A tryptophan, with its broad aromatic ring, stood on a helix beside a β-strand of the target, a universal stress protein from Actinokineospora. A 64-residue minibinder was edited against this site. All structures and outcomes here came from prediction, not from experiment.

Target sequence: MKDGLAVIVVGVDGSQASLNAFAWSAGMARRENARLVLVYVEPLANPAYWTGVGVAGAREAAVAYVDELHLDGTRYLDPIGVPWEVVHISGDPARGIEAAAEQVGADCIVVGRSRHGRVTRNLISDAARPVVVVP

Starting binder: MKLVIYLEKDSDTPEVTKLVSEIIKKAKELAKEKGKEIYKPVSAPEGETLVEALEEALAYLKSL

Predicted complex (target, then binder):
Amino acid sequence: MKDGLAVIVVGVDGSQASLNAFAWSAGMARRENARLVLVYVEPLANPAYWTGVGVAGAREAAVAYVDELHLDGTRYLDPIGVPWEVVHISGDPARGIEAAAEQVGADCIVVGRSRHGRVTRNLISDAARPVVVVP
Amino acid sequence: MKLVIYLEKDSDTPEVTKLVSEIIKKAKELAKEKGKEIYKPVSAPEGETLVEALEEALAYLKSL
């Protein structure tokens, strides 16, 4: 669909809401023949930063989560013919998701409704493209 | 552009997906045409289905 919906960004962070967003966006990507870009923004202000061991553990957990995302792509997206990639960056989640969306030329951003609402509000405030919020 | 679509549980259906896609495609056209600033939060109010809300949003965008 050259002139339609071709690229979907989904923000993922391991929460149930982000899993719901992933599932919904996979369905839309399949139906629209779009590719799906999974964006994980590793937060700079990780509570684990209070200890040096905690910082190393937080980085290890982030790397493990990215590995899980690649497994999810292989397990759930390959069988339905949805092309995909994982983007892993560090920073503010809302700014990171928007920056990744700009870099890949996303037609829309799909996110889960977060428990705190701050990332969703900030993303919507700065969005340059449509945002879909999945409960 | 601040077009935001708030989905509901169990909205992964062909009907909802198609409407969301048409809304996004129309928003993309409007952004190309004039770089229009669009502010449209889309959600189903009490007494209205998500599909009805999406149809209203699409009609609104087409009227621009």
């Amino acid at each position: 669909m050259k002139d339609g919906l071709a690229v979907i960004v989904v923000g993922v962070d391991g929460s149930q809401a982000s899993l719901n967003a992933f599932a919904w966006s996979a369905g839309m990507a399949r139906r629209e023949n779009a590719r799906l870009v999974l964006v994980y923004v590793e937060p700079l202000a990780n509570p684990a930063y209070w200890t040096g061991v905690g910082v190393a553990g937080a980085r290890e957990a982030a790397v493990a989560y990215v590995d899980e995302l690649h497994l999810d792509g292989t397990r759930y997206l390959d069988p339905i013919g949805v092309p995909w990639e994982v983007v892993h960056i560090s920073g503010d989640p809302a700014r990171g998701i928007e920056a990744a969306a700009e870099q890949v030329g996303a037609d829309c951003i799909v996110v889960g409704r977060s428990r705190h609402g701050r990332v969703t509000r900030n993303l919507i405030s700065d969005a340059a493209r449509p945002v879909v919020v999945v409960p | 552009m601040k077009l935001v679509i708030y989905l509901e549980k169990d909205s992964d259906t062909p009907e909802v997906t198609k409407l969301v896609s048409e809304i996004i495609k129309k928003a993309k056209e409007l952004a190309k045409e004039k770089g229009k600033e669009i502010y449209k939060p889309v959600s189903a109010p009490e007494g209205e289905t998500l599909v009805e809300a999406l149809e209203e949003a699409l009609a609104y965008l087409k009227s621009l």

The binder's first strand paired with target V131 and V133, the following loop met the tryptophan, W24, and its first helix ran past target M28, E32 and L5. The starting design served as the initial running best.

## Round 1: K2R

Binder K2, in the first strand, hydrogen-bonded to the backbone of target S125. The K2R variant was predicted to bind about as strongly as the running best and was not kept. Arginine only grazed target I124 and S125, suggesting that the hydrogen bond mattered little.

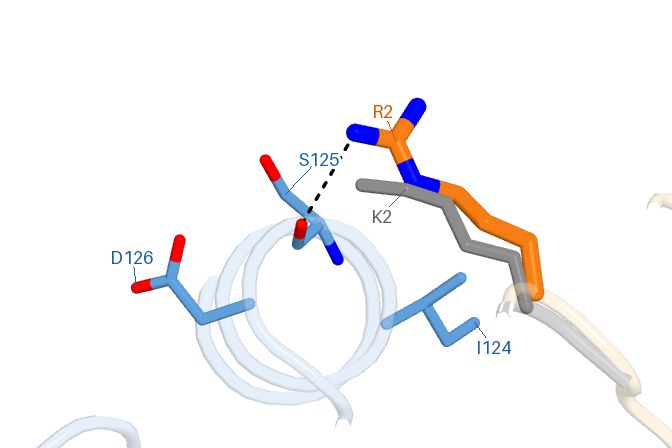
K2R near target I124, S125 and D126, with the old side chain gray, the new one orange and target residues blue. Throughout, dashed lines are the polar contacts of just the one model drawn; some don't hold up in repeat predictions, and the text doesn't count them.

## Round 2: K2L

K2L replaced the same lysine, the partner of target S125, with a hydrocarbon side chain. The complex was expected to form as readily, and lysine stayed. Leucine merely brushed target I124, so positive charge seemed dispensable here.

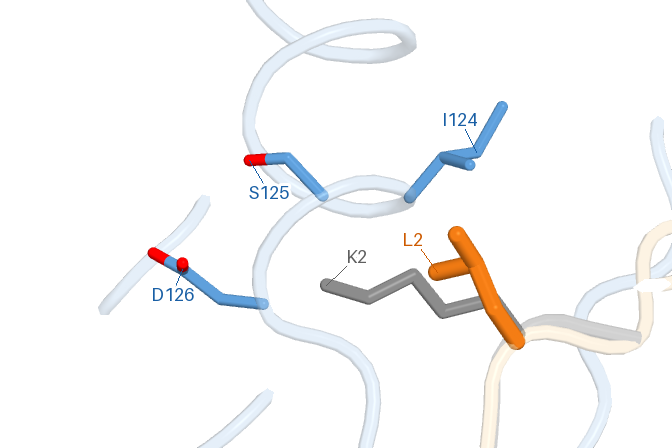
K2L near target I124, S125 and D126.

## Round 3: K2R/V4L/Y6H

These edits changed binder K2 and the strand residues V4 and Y6, which rested on target I124 and V133 respectively. The modelled interaction suffered, and the set was dropped. L4 added target V131, H6 retained V133, and R2 made only glancing contact. Since K2R alone had been neutral, V4L or Y6H was probably involved, though the contacts did not show how.

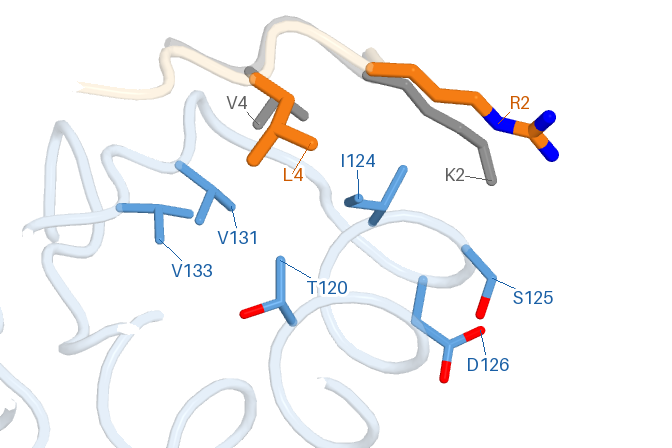
V4L and K2R near target I124, S125, V131 and V133.

## Round 4: K2R/L7I/K25M

Alongside K2R, the edits replaced binder L7, a loop residue against target W24 and V132, and helix residue K25, which lay on target G4 and L5 and formed a salt bridge with E32. The variant was predicted to bind no differently and was set aside. I7 added target V134, and M25 kept the packing without the bridge. Binder V20 reached target M28 while binder T17 left R31, so gains and losses may have cancelled.

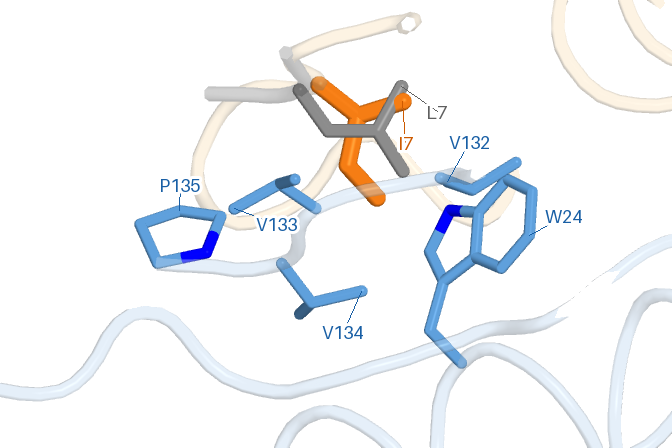
L7I near target W24, V132 and V134.

## Round 5: Y6W

Binder Y6 leaned on target V133. Y6W was likely a wash for predicted binding and was not adopted. The larger ring also reached target R113, T120 and I124, but covering more surface brought no evident benefit.

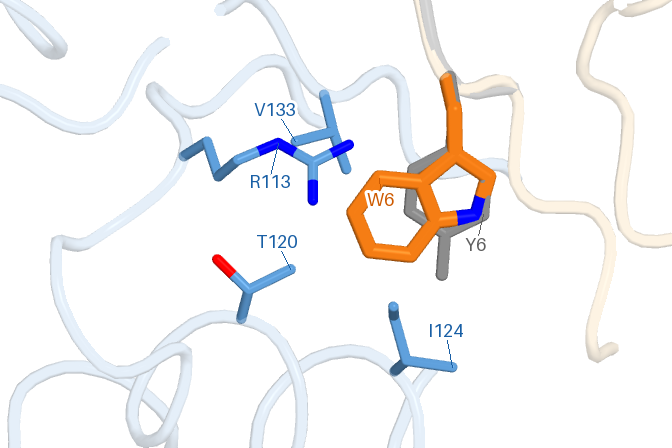
Y6W among target R113, T120, I124 and V133.

## Round 6: T17D

Binder T17, in the first helix, touched target M28 and R31 and hydrogen-bonded to the latter. With T17D in place, computed binding was about the same, and threonine stayed. Aspartate made a salt bridge with R31 and a hydrogen bond to W24. Binder S11 and P14 lost their contacts with those same residues, perhaps offsetting the gain.

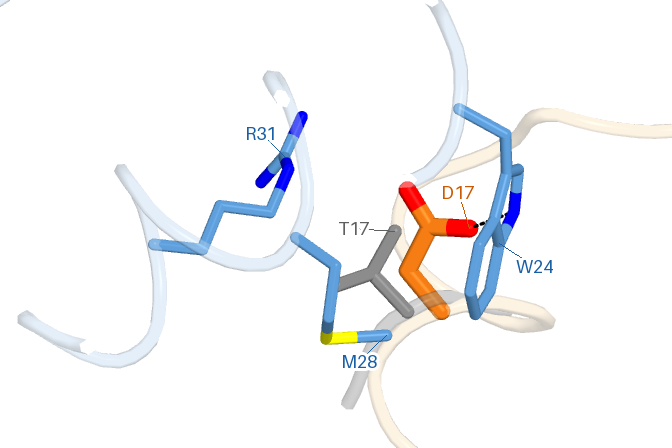
T17D near target W24, M28 and R31.

## Round 7: V4I

Binder V4 sat against target I124. The V4I variant was predicted to bind as strongly as the running best and was not retained. Isoleucine made the same contact, plausibly because both residues are nonpolar, β-branched and suited to a strand.

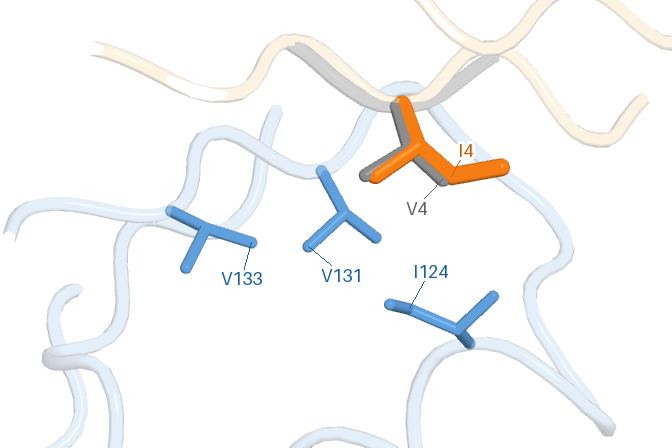
V4I near target I124, V131 and V133.

## Round 8: M1F

The binder's terminal M1 lay across target R129 and P130. With M1F, the complex was expected to form less readily, and the edit was discarded. Phenylalanine only skimmed target A127, A128 and R129, and the distant salt bridge from binder D12 to target R31 disappeared. A rigid ring probably fitted this loop less well than flexible methionine.

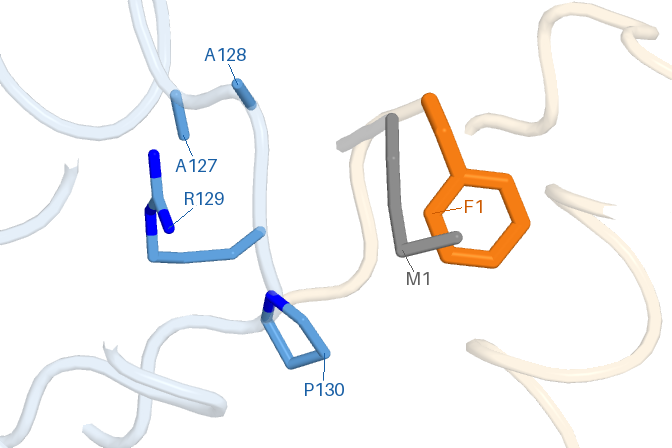
M1F near target A127, A128, R129 and P130.

## Round 9: K2R/K25M/K28H

K2R and K25M returned with an edit to binder K28, a helix residue that hydrogen-bonded to the backbone of target G4 and formed a salt bridge with D107. The modelled interaction benefited, and this variant became the running best. H28 settled against D107 and bonded to its backbone, R2 bonded to S125, M25 covered G4 and L5, and binder V20 gained target M28. Comparison with round 4 pointed toward K28H, but that edit was never isolated.

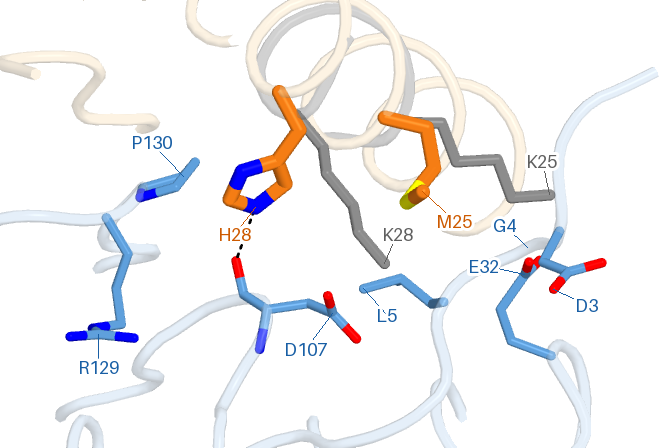
K25M and K28H near target G4, L5, E32 and D107.

## Round 10: L3M

Binder L3 rested on target P130, its backbone paired with V131. Given L3M, the binder was predicted to bind no differently, so leucine remained. Methionine preserved both interactions, apparently an equivalent nonpolar cover for the proline.

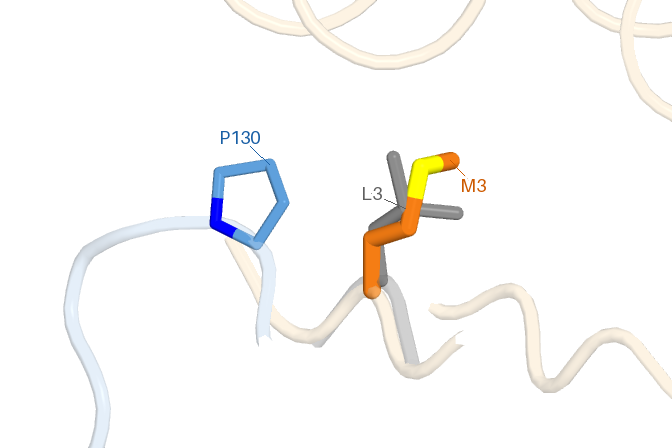
L3M beside target P130.

## Round 11: P45K

Binder P45 lay in a loop with no lasting target contact. P45K was likely an improvement in predicted binding and was carried forward. Lysine made no lasting contact either, although binder S21 now reached target L5. The effect was presumably indirect, and the contacts left it largely unexplained.

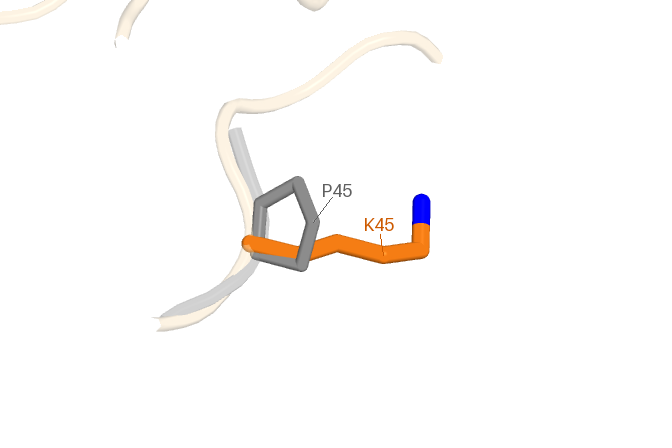
P45K, with no target residue close enough to be drawn.

## Round 12: Y6R/K9E/S21A

Binder Y6 touched target V133, loop residue K9 touched P135, and helix residue S21 lay against L5 and E32, hydrogen-bonding to E32. With Y6R/K9E/S21A in place, computed binding was about the same, and the set was left behind. R6 scarcely met the target, E9 kept P135, and A21 kept only its packing on E32. Neither the aromatic ring nor the serine hydroxyl appeared essential.

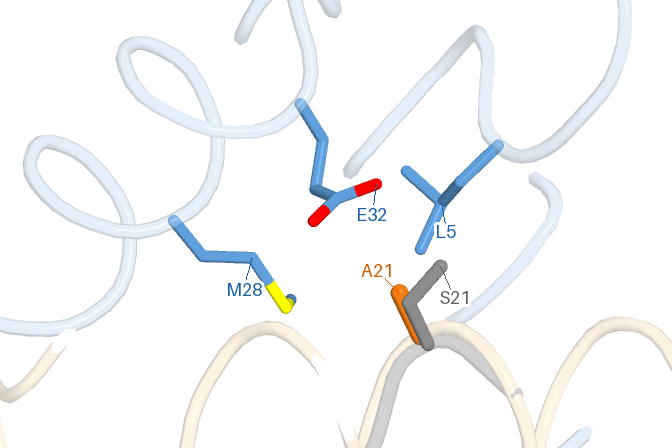
S21A near target L5, M28 and E32.

## Round 13: L7I/S21A/H28N

L7I and S21A, facing target W24 and E32 respectively, were joined by an edit to binder H28, the partner of target D107. The variant was predicted to bind as strongly as the running best and was not kept. I7 preserved leucine's contacts, while A21 lost target L5 and the hydrogen bond. N28 still bonded to the D107 backbone and touched P130, suggesting that an amide could stand in for the imidazole.

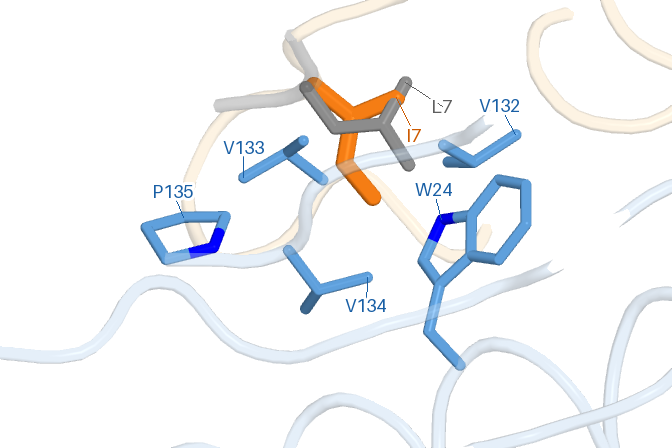
L7I near target W24, V132 and V133.

## Round 14: R2A/L3K/T17S

Binder R2 bonded to target S125, L3 covered P130, and T17 touched M28, R31 and E32. With these edits, the complex was expected to form far less readily, and they were rejected. No reliable pose emerged, so new contacts could not be described. Placing a charge at the nonpolar P130 contact was a plausible cause, but the edits could not be separated.

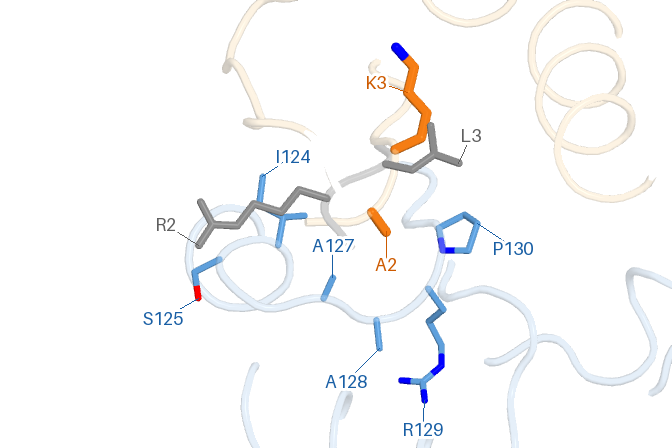
R2A and L3K near target S125, R129 and P130.

## Round 15: R2K/L7I/M25K

This set combined L7I, beside target W24, with the return of lysine at binder R2 and M25, which met target S125 and G4/L5 respectively. The modelled interaction suffered, and the running best stood. K2 kept its hydrogen bond, I7 added target V134, and K25 regained the E32 salt bridge and bonded to the backbone of target D3. However, binder V20 lost target M28 and T17 lost its packing on R31. That packing may have outweighed the new polar bonds, though no edit was isolated.

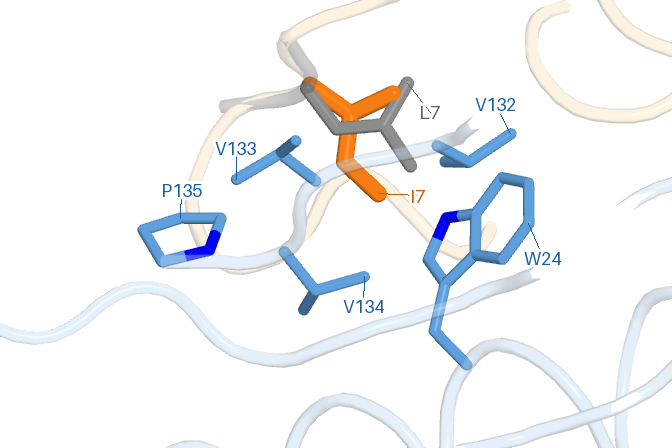
L7I near target W24, V132 and V134.

## Round 16: D12E

Binder D12, in the loop, lay on target W24 and held R31 through a salt bridge and a backbone hydrogen bond. Given D12E, the binder was predicted to bind worse, so aspartate stayed. Glutamate kept only W24, while binder S11 lost its bond to W24 and P14 left R31. With the charge unchanged, the extra methylene probably upset the loop's fit.

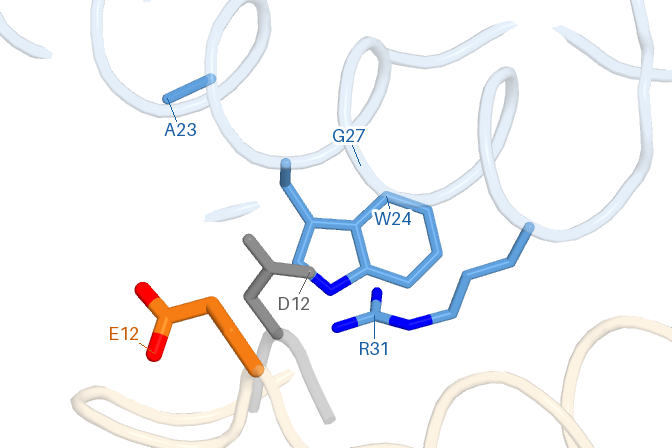
D12E near target W24, G27 and R31.

## Round 17: K9E/S21A/K36I

Binder K9 touched target P135, S21 met L5 and E32, and loop residue K36 had no lasting target contact. The combination was likely an improvement in predicted binding and became the running best. E9 only grazed P135, A21 packed against both L5 and E32, and I36 stayed clear of the target. Binder T17 exchanged target R31 for W24. K9E and S21A had been neutral alongside Y6R, so retaining Y6 or adding I36 may have mattered, but the contacts did not settle it.

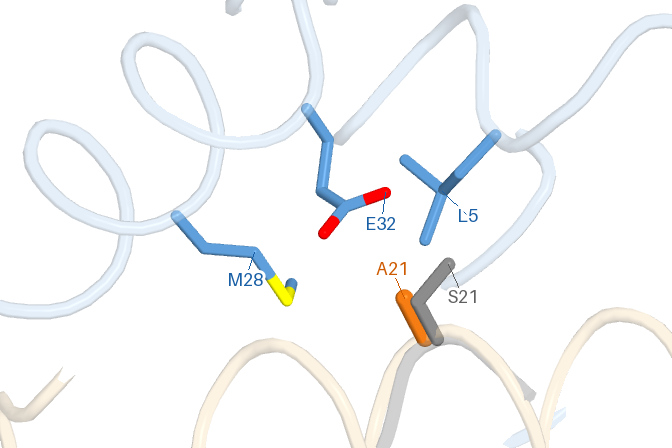
S21A near target L5, M28 and E32.

## Round 18: I24Y

Binder I24, in the first helix, nestled among target L5, D107, C108 and P130. With I24Y in place, computed binding was far weaker, and the edit was discarded. Tyrosine hydrogen-bonded to D107 but lost C108, and the pose shifted, separating binder M25 from L5 and breaking the H28 bond to D107. The ring was probably too bulky for this pocket.

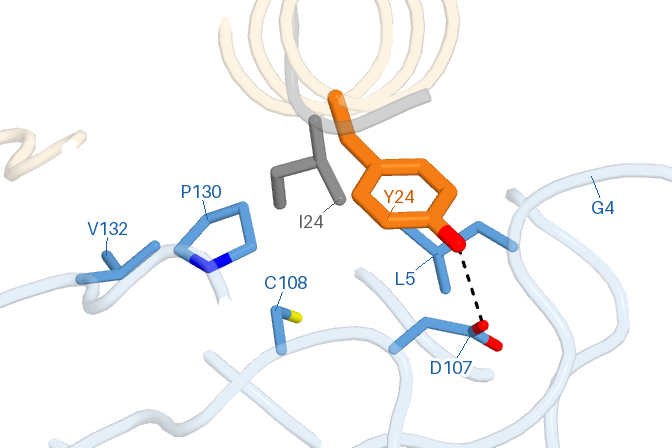
I24Y among target L5, D107, C108 and P130.

## Round 19: V16M

Binder V16, also in the first helix, lightly touched target W24. The V16M variant was predicted to bind less strongly and was not kept. Methionine found no stable contact, binder V20 lost target M28, and binder I24 lost D107. The longer side chain may have disturbed how the helix sat.

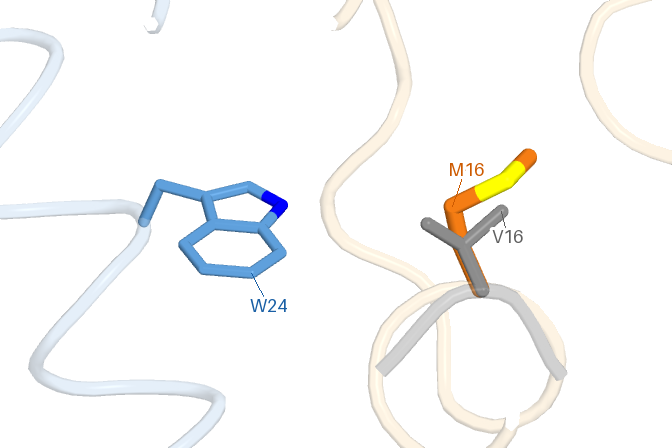
V16M near target W24.

## The resulting design

The best design came from round 17 and carried K2R/K9E/S21A/K25M/K28H/K36I/P45K. It was predicted to bind far better than the start, with a confidently modelled interface.

Final binder: MRLVIYLEEDSDTPEVTKLVAEIIMKAHELAKEKGIEIYKPVSAKEGETLVEALEEALAYLKSL

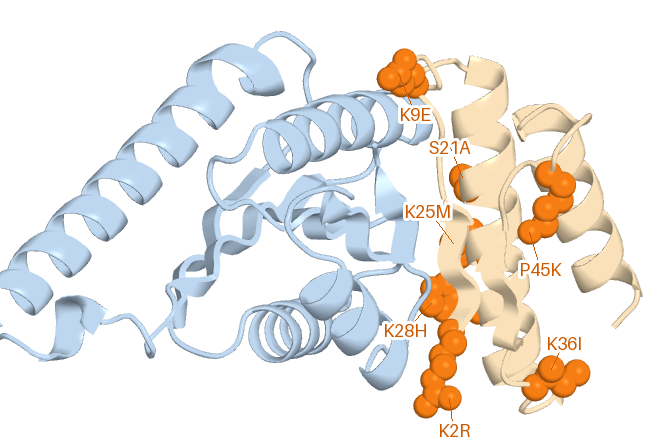
The final complex, with the target pale blue, the binder pale orange and side chains that differ from the start as orange spheres.

The predictions favored a binder strand paired through the backbones of L3, I5 and L7 with target V131 and V133. Flexible M1 and leucine or methionine at position 3 suited target P130, valine or isoleucine at position 4 suited I124, and an aliphatic residue at position 7 covered W24 and V132. Binder positions 2 and 6 tolerated more variety. In the loop, the short aspartate at position 12 was preferred for engaging target R31.

Along the binder's helix, the predictions favored compact side chains: V16 beside target W24, T17 and V20 over W24 and M28, and I24 in the pocket by L5, C108 and P130. Binder A21 and M25 against target L5, and H28 bonded to the D107 backbone, were favored only as parts of combinations. The predictions argued against phenylalanine at binder position 1, tyrosine at 24, longer side chains at 12 and 16, and possibly charge at 3. Added salt bridges brought no predicted gain where neighboring contacts were lost.